# A minibinder for a helix and loop surface of ferredoxin

The binder covers two helical stretches of an actinomycete ferredoxin and the short, glycine-containing loop between them. This surface mixes aliphatic side chains with polar and charged ones.

Target sequence: MAPQGMTKAVMDRAITDALECLRICEETLSYCLHQGGRHVEAEHIKLMVDCAAICRTAAAFMARGSRFNAEISRICAQICQACAVDCAQFSGDEQMMRCAEQCRRCADSCTQMAAVAV

Starting minibinder, 89 residues: GPNVDKGLKDPPDSFVVIAQAAVDQFELTQDVELLDIAVEALEAAIEGYAEIGNGEANAGRAAADARLAEVKAYRDREKREQRRRNGDA

Predicted complex (target, then binder):
Amino acid sequence: MAPQGMTKAVMDRAITDALECLRICEETLSYCLHQGGRHVEAEHIKLMVDCAAICRTAAAFMARGSRFNAEISRICAQICQACAVDCAQFSGDEQMMRCAEQCRRCADSCTQMAAVAV
Amino acid sequence: GPNVDKGLKDPPDSFVVIAQAAVDQFELTQDVELLDIAVEALEAAIEGYAEIGNGEANAGRAAADARLAEVKAYRDREKREQRRRNGDA
């Protein structure tokens, strides 16, 4: 049997990172809507919405021990990575940089979760 | 000034997405300014659909017009309730 402590630690970190990513994506969505201009470009907003939604779903799947954790974690990692790149384009915007960093962290955690969930 | 780019470079469907995001964020935060943002986005969608003018765009315009009426009524109710709570009757 694979080291259960390592798999549990990876999953617990991914849940934590996904929930924090959900929180900051929802905060950043409200922030962007108030900023206007580039912050409400449709593809940017759609990506932010997708990122919040997938993080919420992935955290719930992992918490339940779903048999689909590998698949959902893979998709979550892809969307969070795209969101991180997108948010990072807002140079000098502290809120966008915080969102980008958390999305990057979540993408890394979900990548590790997908690898251990087989 | 508007919080939504009304240059109409984006497809009208994209402004409908922005409007729904703003309504959803209002429901999470209770910040009524977000309903103003949703109205502005739906108005931009309607302008974009009218500019296209084909059958599919006409259907999109009709749906956006109906949604705009709904969101305006919702916004007006919420603003009245906020004024009542604040004593601005």
């Amino acid at each position: 049997m694979a080291p259960q402590g390592m798999t549990k630690a990876v999953m617990d970190r991914a849940i934590t990172d996904a929930l924090e990513c959900l929180r900051i994506c929802e905060e950043t969505l409200s922030y962007c809507l108030h900023q206007g201009g580039r912050h409400v470009e449709a593809e940017h907003i759609k990506l932010m919405v997708d990122c919040a939604a997938i993080c919420r779903t992935a955290a719930a799947f992992m918490a339940r021990g779903s048999r689909f954790n590998a698949e959902i974690s893979r998709i979550c990692a892809q969307i969070c990575q795209a969101c991180a790149v997108d948010c990072a384009q807002f140079s000098g915007d502290e809120q966008m940089m915080r969102c980008a960093e958390q999305c990057r962290r979540c993408a890394d955690s979900c990548t590790q979760m997908a690898a251990v969930a087989v | 000034g508007p919080n939504v780019d009304k240059g109409l470079k984006d497809p009208p469907d994209s402004f409908v997405v922005i409007a729904q995001a703003a309504v959803d964020q209002f429901e999470l935060t209770q910040d009524v300014e977000l309903l103003d943002i949703a109205v502005e986005a739906l108005e931009a969608a309607i302008e974009g659909y009218a500019e296209i003018g084909n059958g599919e765009a006409n259907a999109g315009r009709a749906a956006a017009d109906a949604r705009l009426a709904e969101v305006k009524a919702y916004r007006d109710r919420e603003k009245r309730e906020q004024r009542r709570r604040n004593g601005d009757a």

Every structure and every effect on binding described here comes from computation, not from experiment.

In the starting design, the binder's first helix places Val17 against target Lys46 and Leu28 against target Glu26. Between them, Gln25 hydrogen-bonds to target Glu26 and Ser30. Asp31, in the binder's connecting loop, hydrogen-bonds to target His34, while Leu34 and Ile37 of its second helix rest on target Leu33 and His34. Each variant is made from and compared with the reference, the best design so far, beginning with this one.

## The target helix around Ser30 and His34

Together, D10P, D31G and L34M greatly reduce predicted binding. In the reference, binder Asp10 grazes target Ala42, and binder Asp31 and Leu34 both engage target His34. Glycine has no side chain to continue the aspartate's hydrogen bond, which may contribute, but the variant has no reliable placement and the mutations cannot be judged separately.

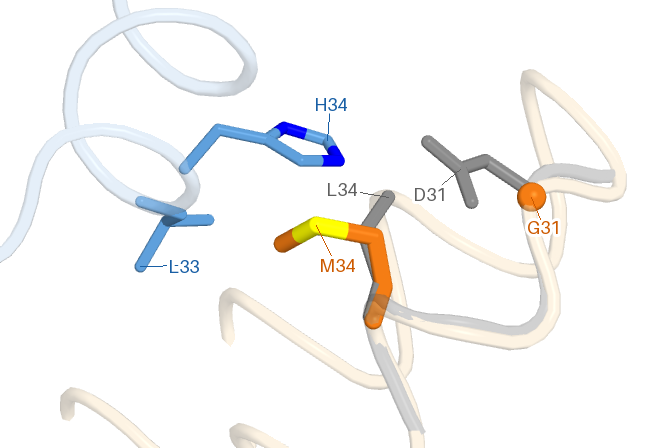
L34M and D31G laid onto the earlier design's pose, with old side chains in gray, new ones in orange, and target Leu33 and His34 in blue. Dashes in these pictures mark polar contacts in a single prediction; the text follows the consensus of the predictions, so the two can differ.

With Q25H, predicted binding deteriorates sharply versus the reference. Besides its hydrogen bonds, binder Gln25 lies against target Leu29 and Leu33, whereas the histidine variant finds no dependable binding position. A rigid ring probably cannot reproduce the reach and bonding geometry of a flexible amide.

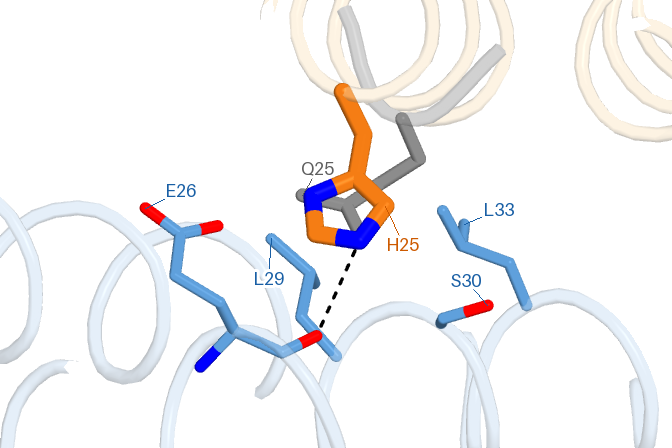
Q25H among target Glu26, Leu29, Ser30 and Leu33.

## The target patch at Ile45, Lys46 and Val49

The V17W, D31Q, L34N mutant is expected to bind less avidly than the reference. The binder leaves its contacts with target Lys46, Leu33 and His34 at these positions and sits differently. Its Trp17 meets target Leu22 and Arg56, its Gln31 brushes target Arg13, and its Asn34 hydrogen-bonds to target Thr16. With the whole pose changed, no single mutation can be blamed.

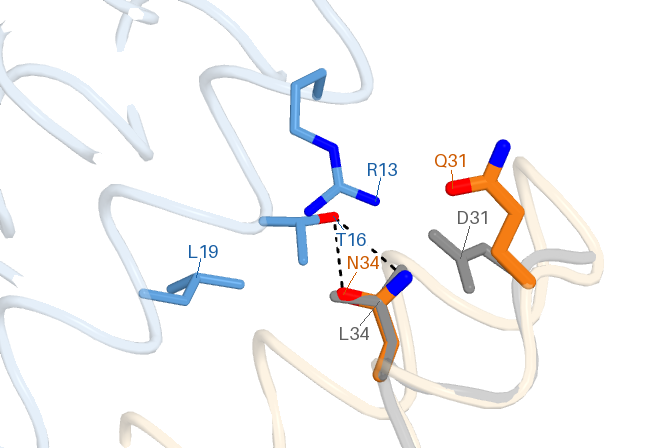
L34N and D31Q near target Arg13, Thr16 and Leu19, with the old binder laid onto the new pose.

Following V17Y, predicted binding is enhanced. Binder Val17 reaches only target Lys46, while tyrosine also lies against Ile45 and Val49. The broad ring plausibly buries more of the nonpolar surface formed by these residues and the lysine's hydrocarbon stem. This variant becomes the reference.

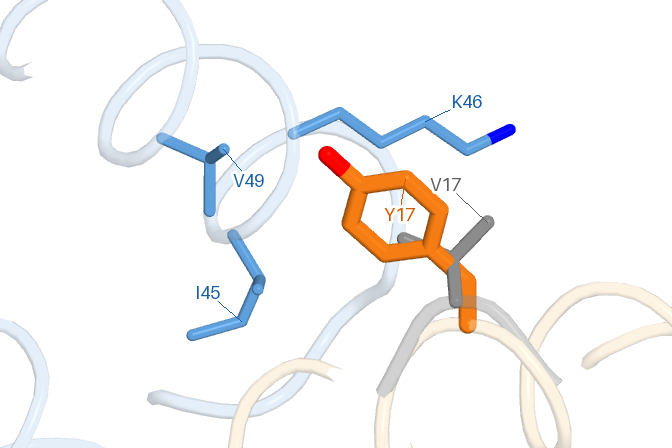
V17Y beside target Ile45, Lys46 and Val49.

The combination of D10P, Y17W and L34M is modelled as a strongly affinity-reducing change. Binder Trp17 keeps the tyrosine's partners, Met34 adds target Ser30, and binder Ile18 gains target Val40. Proline gives up only faint contact with target Val40, Glu41 and Ala42, so the contacts do not explain the loss. D10P and L34M also appear in the first variant, but neither is tested alone.

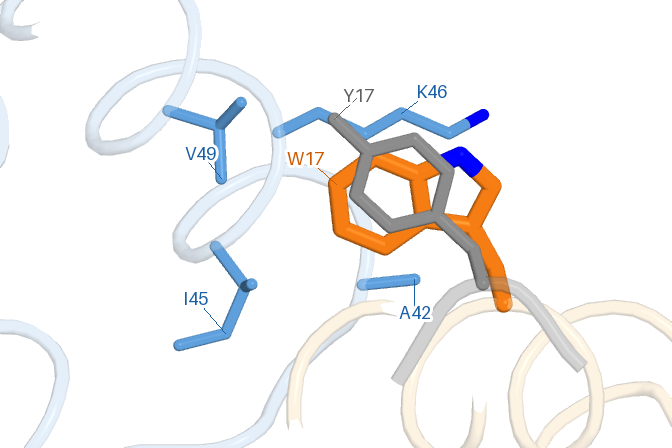
Y17W with target Ala42, Ile45, Lys46 and Val49.

What K6Y, Y17A and I37F do together is cut predicted binding severely. Binder Lys6 skims target Gly37 in the reference, and binder Ile37 rests on target His34. The variant has no trustworthy pose. Losing the ring that covers target Ile45, Lys46 and Val49 is a likely cost, though the new aromatics may also fit poorly.

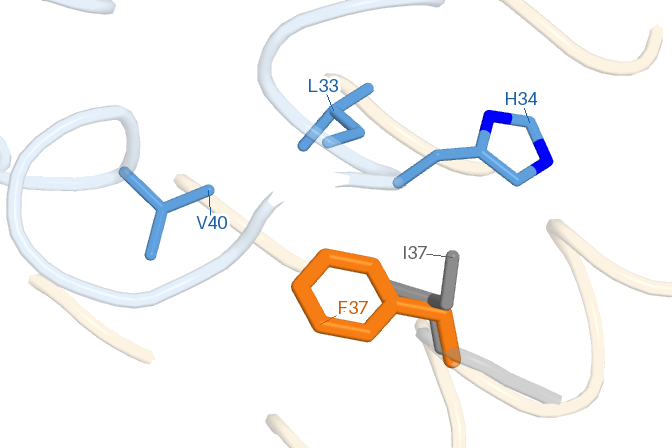
I37F laid onto the earlier design's pose, near target Leu33, His34 and Val40.

## The target loop and its flanks, Gln35 to Ala42

With D10Q, predicted binding improves greatly over the reference. Where binder Asp10 makes only glancing contact, glutamine hydrogen-bonds to the backbone of target Val40 and Ala42. More of the binder's N-terminal loop engages too: Val4 pairs its backbone with that of target Gly37 and leans on target Val40, and Lys6 bonds to the backbone of target Gln35.

Glutamine is longer than aspartate, can donate hydrogen bonds and brings no negative charge near target Glu41, any of which may help the loop settle. D10Q joins V17Y in the reference.

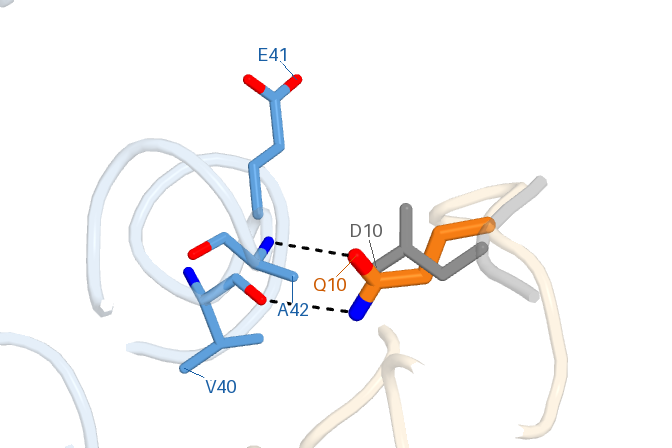
D10Q alongside target Val40, Glu41 and Ala42.

The K6V, L8F, Y17L mutant is predicted to bind less tightly than the reference. Binder Leu17 retains the tyrosine's current partners, target Ile45 and Lys46. In the binder's loop, however, Val6 loses the bond to target Gln35, Phe8 abandons target Gly37, Val40 and Glu41, and Val4 loses its backbone pairing. Although binder Gln10 gains contact with target Glu41, the pattern suggests a loosened loop, without isolating the cause.

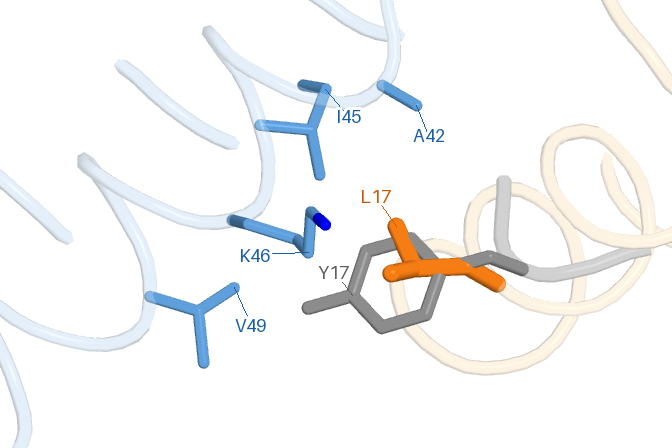
Y17L with target Ala42, Ile45, Lys46 and Val49.

Following V4D, S14R and A22M, computed binding is much reduced. In the reference, binder Val4 rests on target Val40, Ser14 just reaches target Ala42, and Ala22 sits against target Leu33. No convincing complex emerges for the variant. A charge at a nonpolar contact could be responsible, as could long side chains where small ones fit.

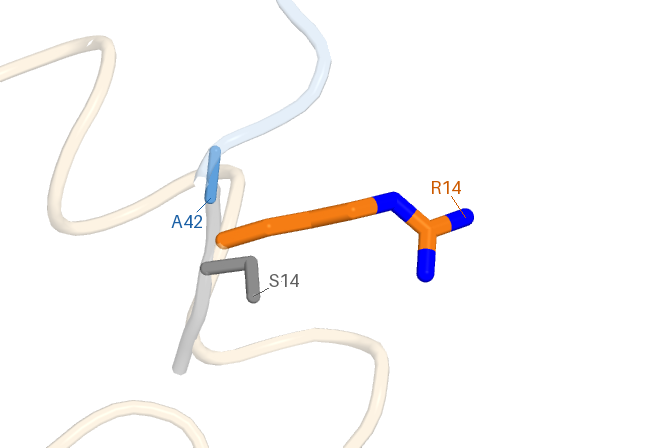
S14R laid onto the earlier design's pose, next to target Ala42.

Taken together, Q10R, Y17V and A21R are predicted to lower affinity steeply. They replace the amide that bonds to the backbone of target Val40 and Ala42, remove the ring on target Ile45 and Lys46, and put a large charged group near target Leu33 and Ile45. Each is a plausible liability, and the variant gives no reliable structure to distinguish them.

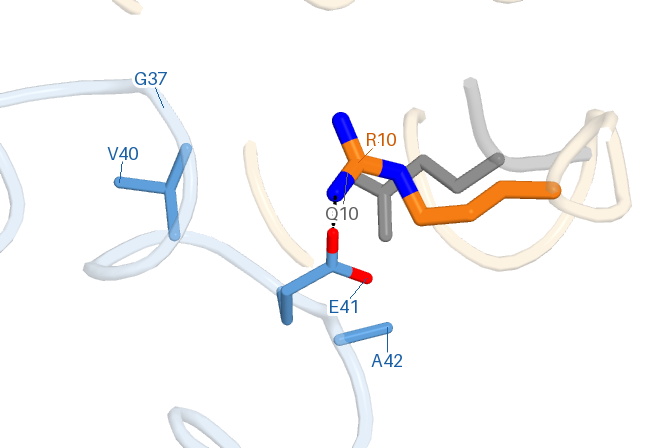
Q10R with target Gly37, Val40, Glu41 and Ala42.

The joint effect of V4H, L8R and D31H is a large drop in predicted binding. None of the new side chains holds a stable contact, whereas the old residues engage target Gly37, Val40, Glu41 and His34. Binder Lys6 also lets go of the target. New interactions, including a hydrogen bond from binder Glu33 to target His34, apparently do not compensate.

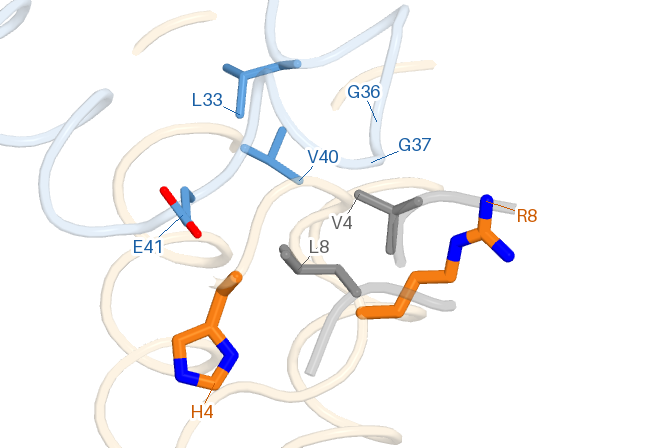
L8R and V4H with target Leu33, Gly36, Gly37, Val40 and Glu41.

## Target Val40, Ile45 and the loop edge

With D5R, F15W and A21V, predicted binding improves over the reference. Binder Trp15 reaches target Val40, where phenylalanine has no lasting contact. Binder Val21 nestles against target Ile45 and Val49, while alanine only brushes Leu33 and Ile45. Binder position 5 stays at the fringe of target Gly37. Fuller hydrophobic packing is the likeliest explanation, though no mutation is isolated. All three are carried into the reference.

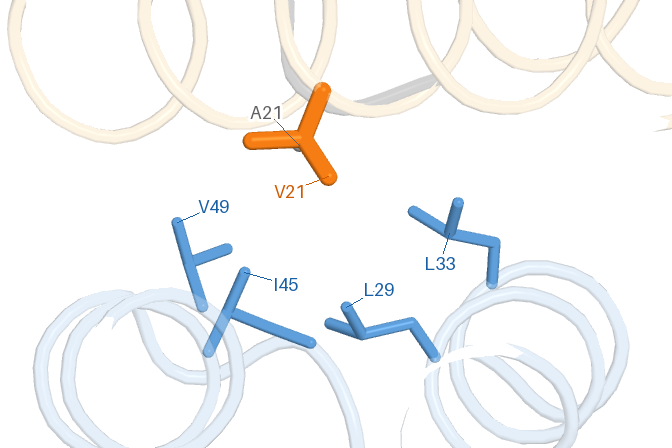
A21V among target Leu29, Leu33, Ile45 and Val49.

The K6M mutant is expected to bind about as well as the reference. Methionine trades the lysine's hydrogen bond and packing at target Gln35 for contact with target Gly36. That bond therefore seems replaceable, and the reference keeps Lys6.

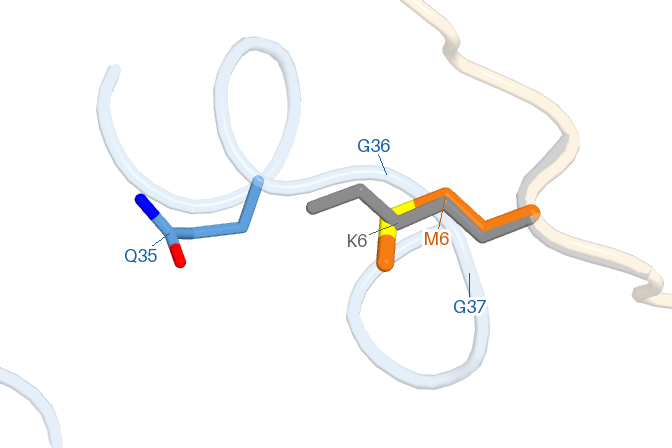
K6M beside target Gln35, Gly36 and Gly37.

## Target His34 and the Ile45 patch

Following L28H, D31L and I37Y, modelled binding is greatly reduced. The original residues contact target Glu26, Leu33 and His34, and the variant cannot be placed with confidence. Leucine cannot supply the aspartate's hydrogen bond, and the rings may fit badly where aliphatic side chains sit, but their shares of the loss are unknown.

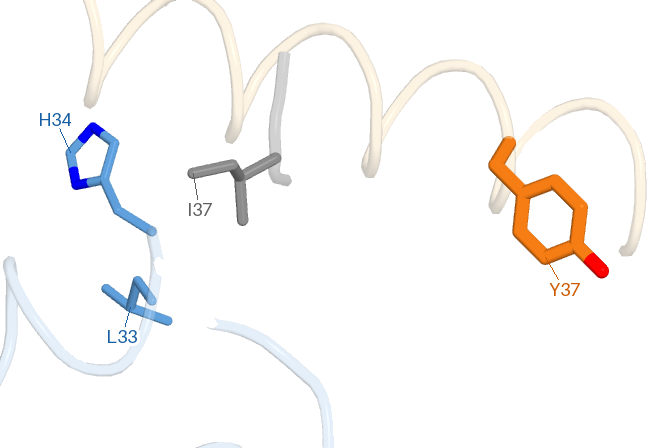
I37Y laid onto the earlier design's pose, by target Leu33 and His34.

Y17F is computed to be a roughly affinity-neutral change. Phenylalanine covers target Ile45 and Lys46 as tyrosine does, and binder Lys6 loses its packing on target Gln35 at no evident cost. The ring, more than the hydroxyl, appears to do the work. Tyr17 stays in the reference.

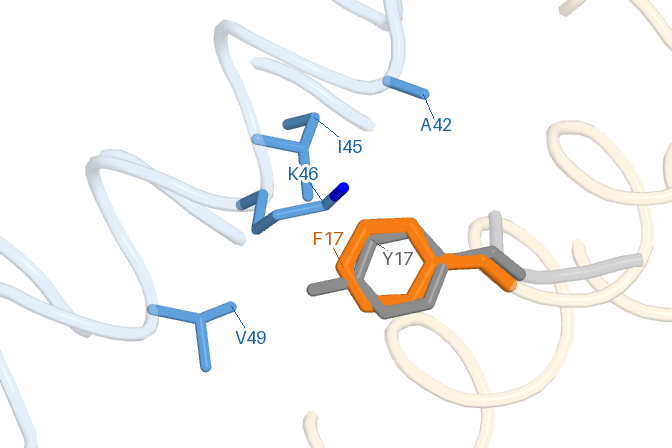
Y17F with target Ala42, Ile45, Lys46 and Val49.

What D31Y does is reduce predicted binding drastically. It replaces the binder's hydrogen-bond partner for target His34, and no well-defined complex remains. Tyrosine can form hydrogen bonds, but its hydroxyl lies at the end of a bulky ring, probably too far out to stand in for aspartate.

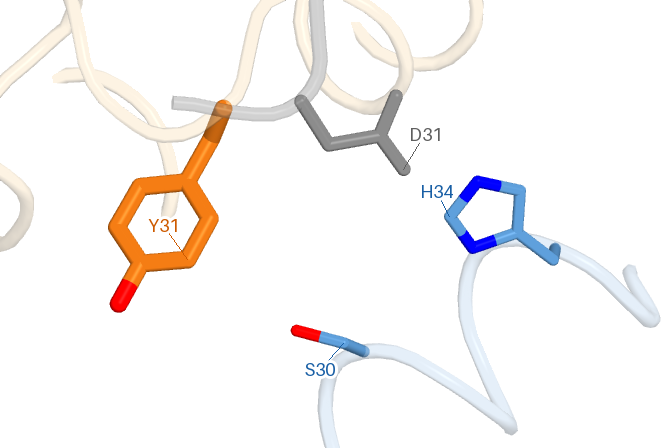
D31Y laid onto the earlier design's pose, near target Ser30 and His34.

With D31N, predicted binding holds about steady versus the reference. Asparagine preserves the hydrogen bond to target His34, while binder Gln25 still bonds to target Glu26, though no longer through its backbone. Similar size and bonding ability seem sufficient at binder position 31, even without a negative charge. The reference retains Asp31.

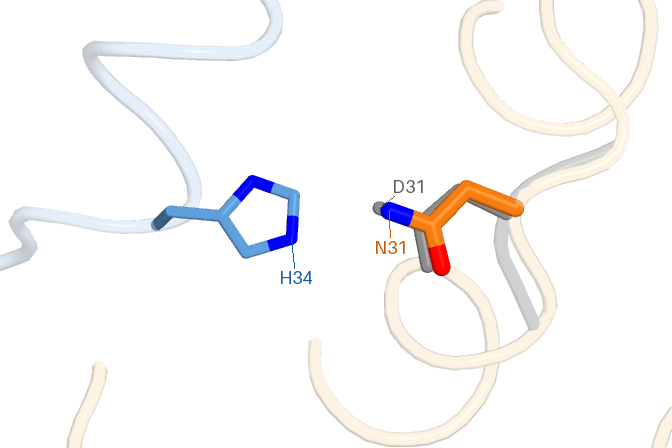
D31N beside target His34.

The Q10K, I18W, L34Q mutant is expected to bind far less avidly than the reference. It yields no credible pose. Binder Gln10 normally bonds to the target backbone, Ile18 fits against target Val40 and Ile45, and Leu34 covers target Leu33 and His34. The lost amide, the added bulk and the polar group at a hydrophobic contact could all contribute.

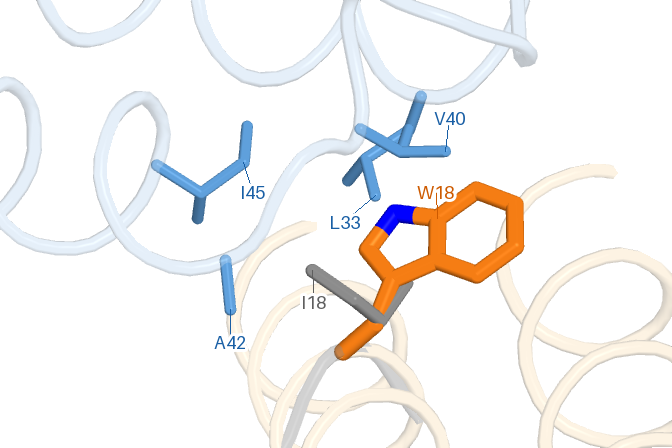
I18W laid onto the earlier design's pose, with target Leu33, Val40, Ala42 and Ile45.

Following D31A, predicted binding falls steeply. Alanine's side chain cannot hydrogen-bond to target His34, and the binder's placement becomes uncertain. Crowding is unlikely with so small a residue, so the comparison with asparagine and tyrosine points to a need for a short polar side chain here.

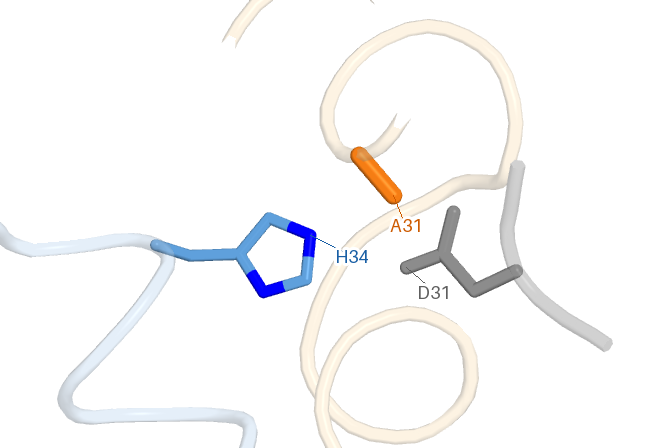
D31A laid onto the earlier design's pose, next to target His34.

## The interface as a whole

The best design overall carries D5R, D10Q, F15W, V17Y and A21V. It is predicted to bind far better than the starting design, and its interface is modelled with confidence.

Final sequence: GPNVRKGLKQPPDSWVYIAQVAVDQFELTQDVELLDIAVEALEAAIEGYAEIGNGEANAGRAAADARLAEVKAYRDREKREQRRRNGDA

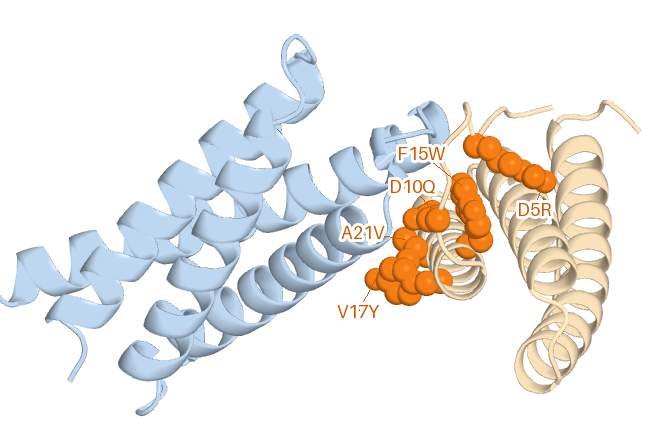
The whole final complex, with the target in pale blue, the binder in pale orange, and side chains that differ from the start as orange spheres.

The predictions favor a binder with well-placed polar side chains around a hydrophobic center. Single mutations support glutamine at binder position 10 for the backbone of target Val40 and Ala42, glutamine at 25 for target Glu26 and Ser30, and aspartate or asparagine at 31 for target His34. They also support tyrosine or phenylalanine at binder position 17, over target Ile45 and Lys46.

Evidence for the remaining packing comes from contacts and combined mutations, so it is less specific. It favors binder Trp15, Ile18 and Val21 across target Val40, Ile45 and Val49, with binder Val4 and Leu8 along the target loop. Binder Ala22, Leu28, Leu34 and Ile37 provide nonpolar cover for the target helix from Glu26 to His34. Binder position 6 is more forgiving and accepts lysine or methionine.

The models argue most directly against histidine at binder position 25 and alanine or tyrosine at 31. More tentatively, they disfavor proline or basic residues at 10, charged or polar replacements at the hydrophobic contacts, and large rings in place of binder Ile18 or Ile37.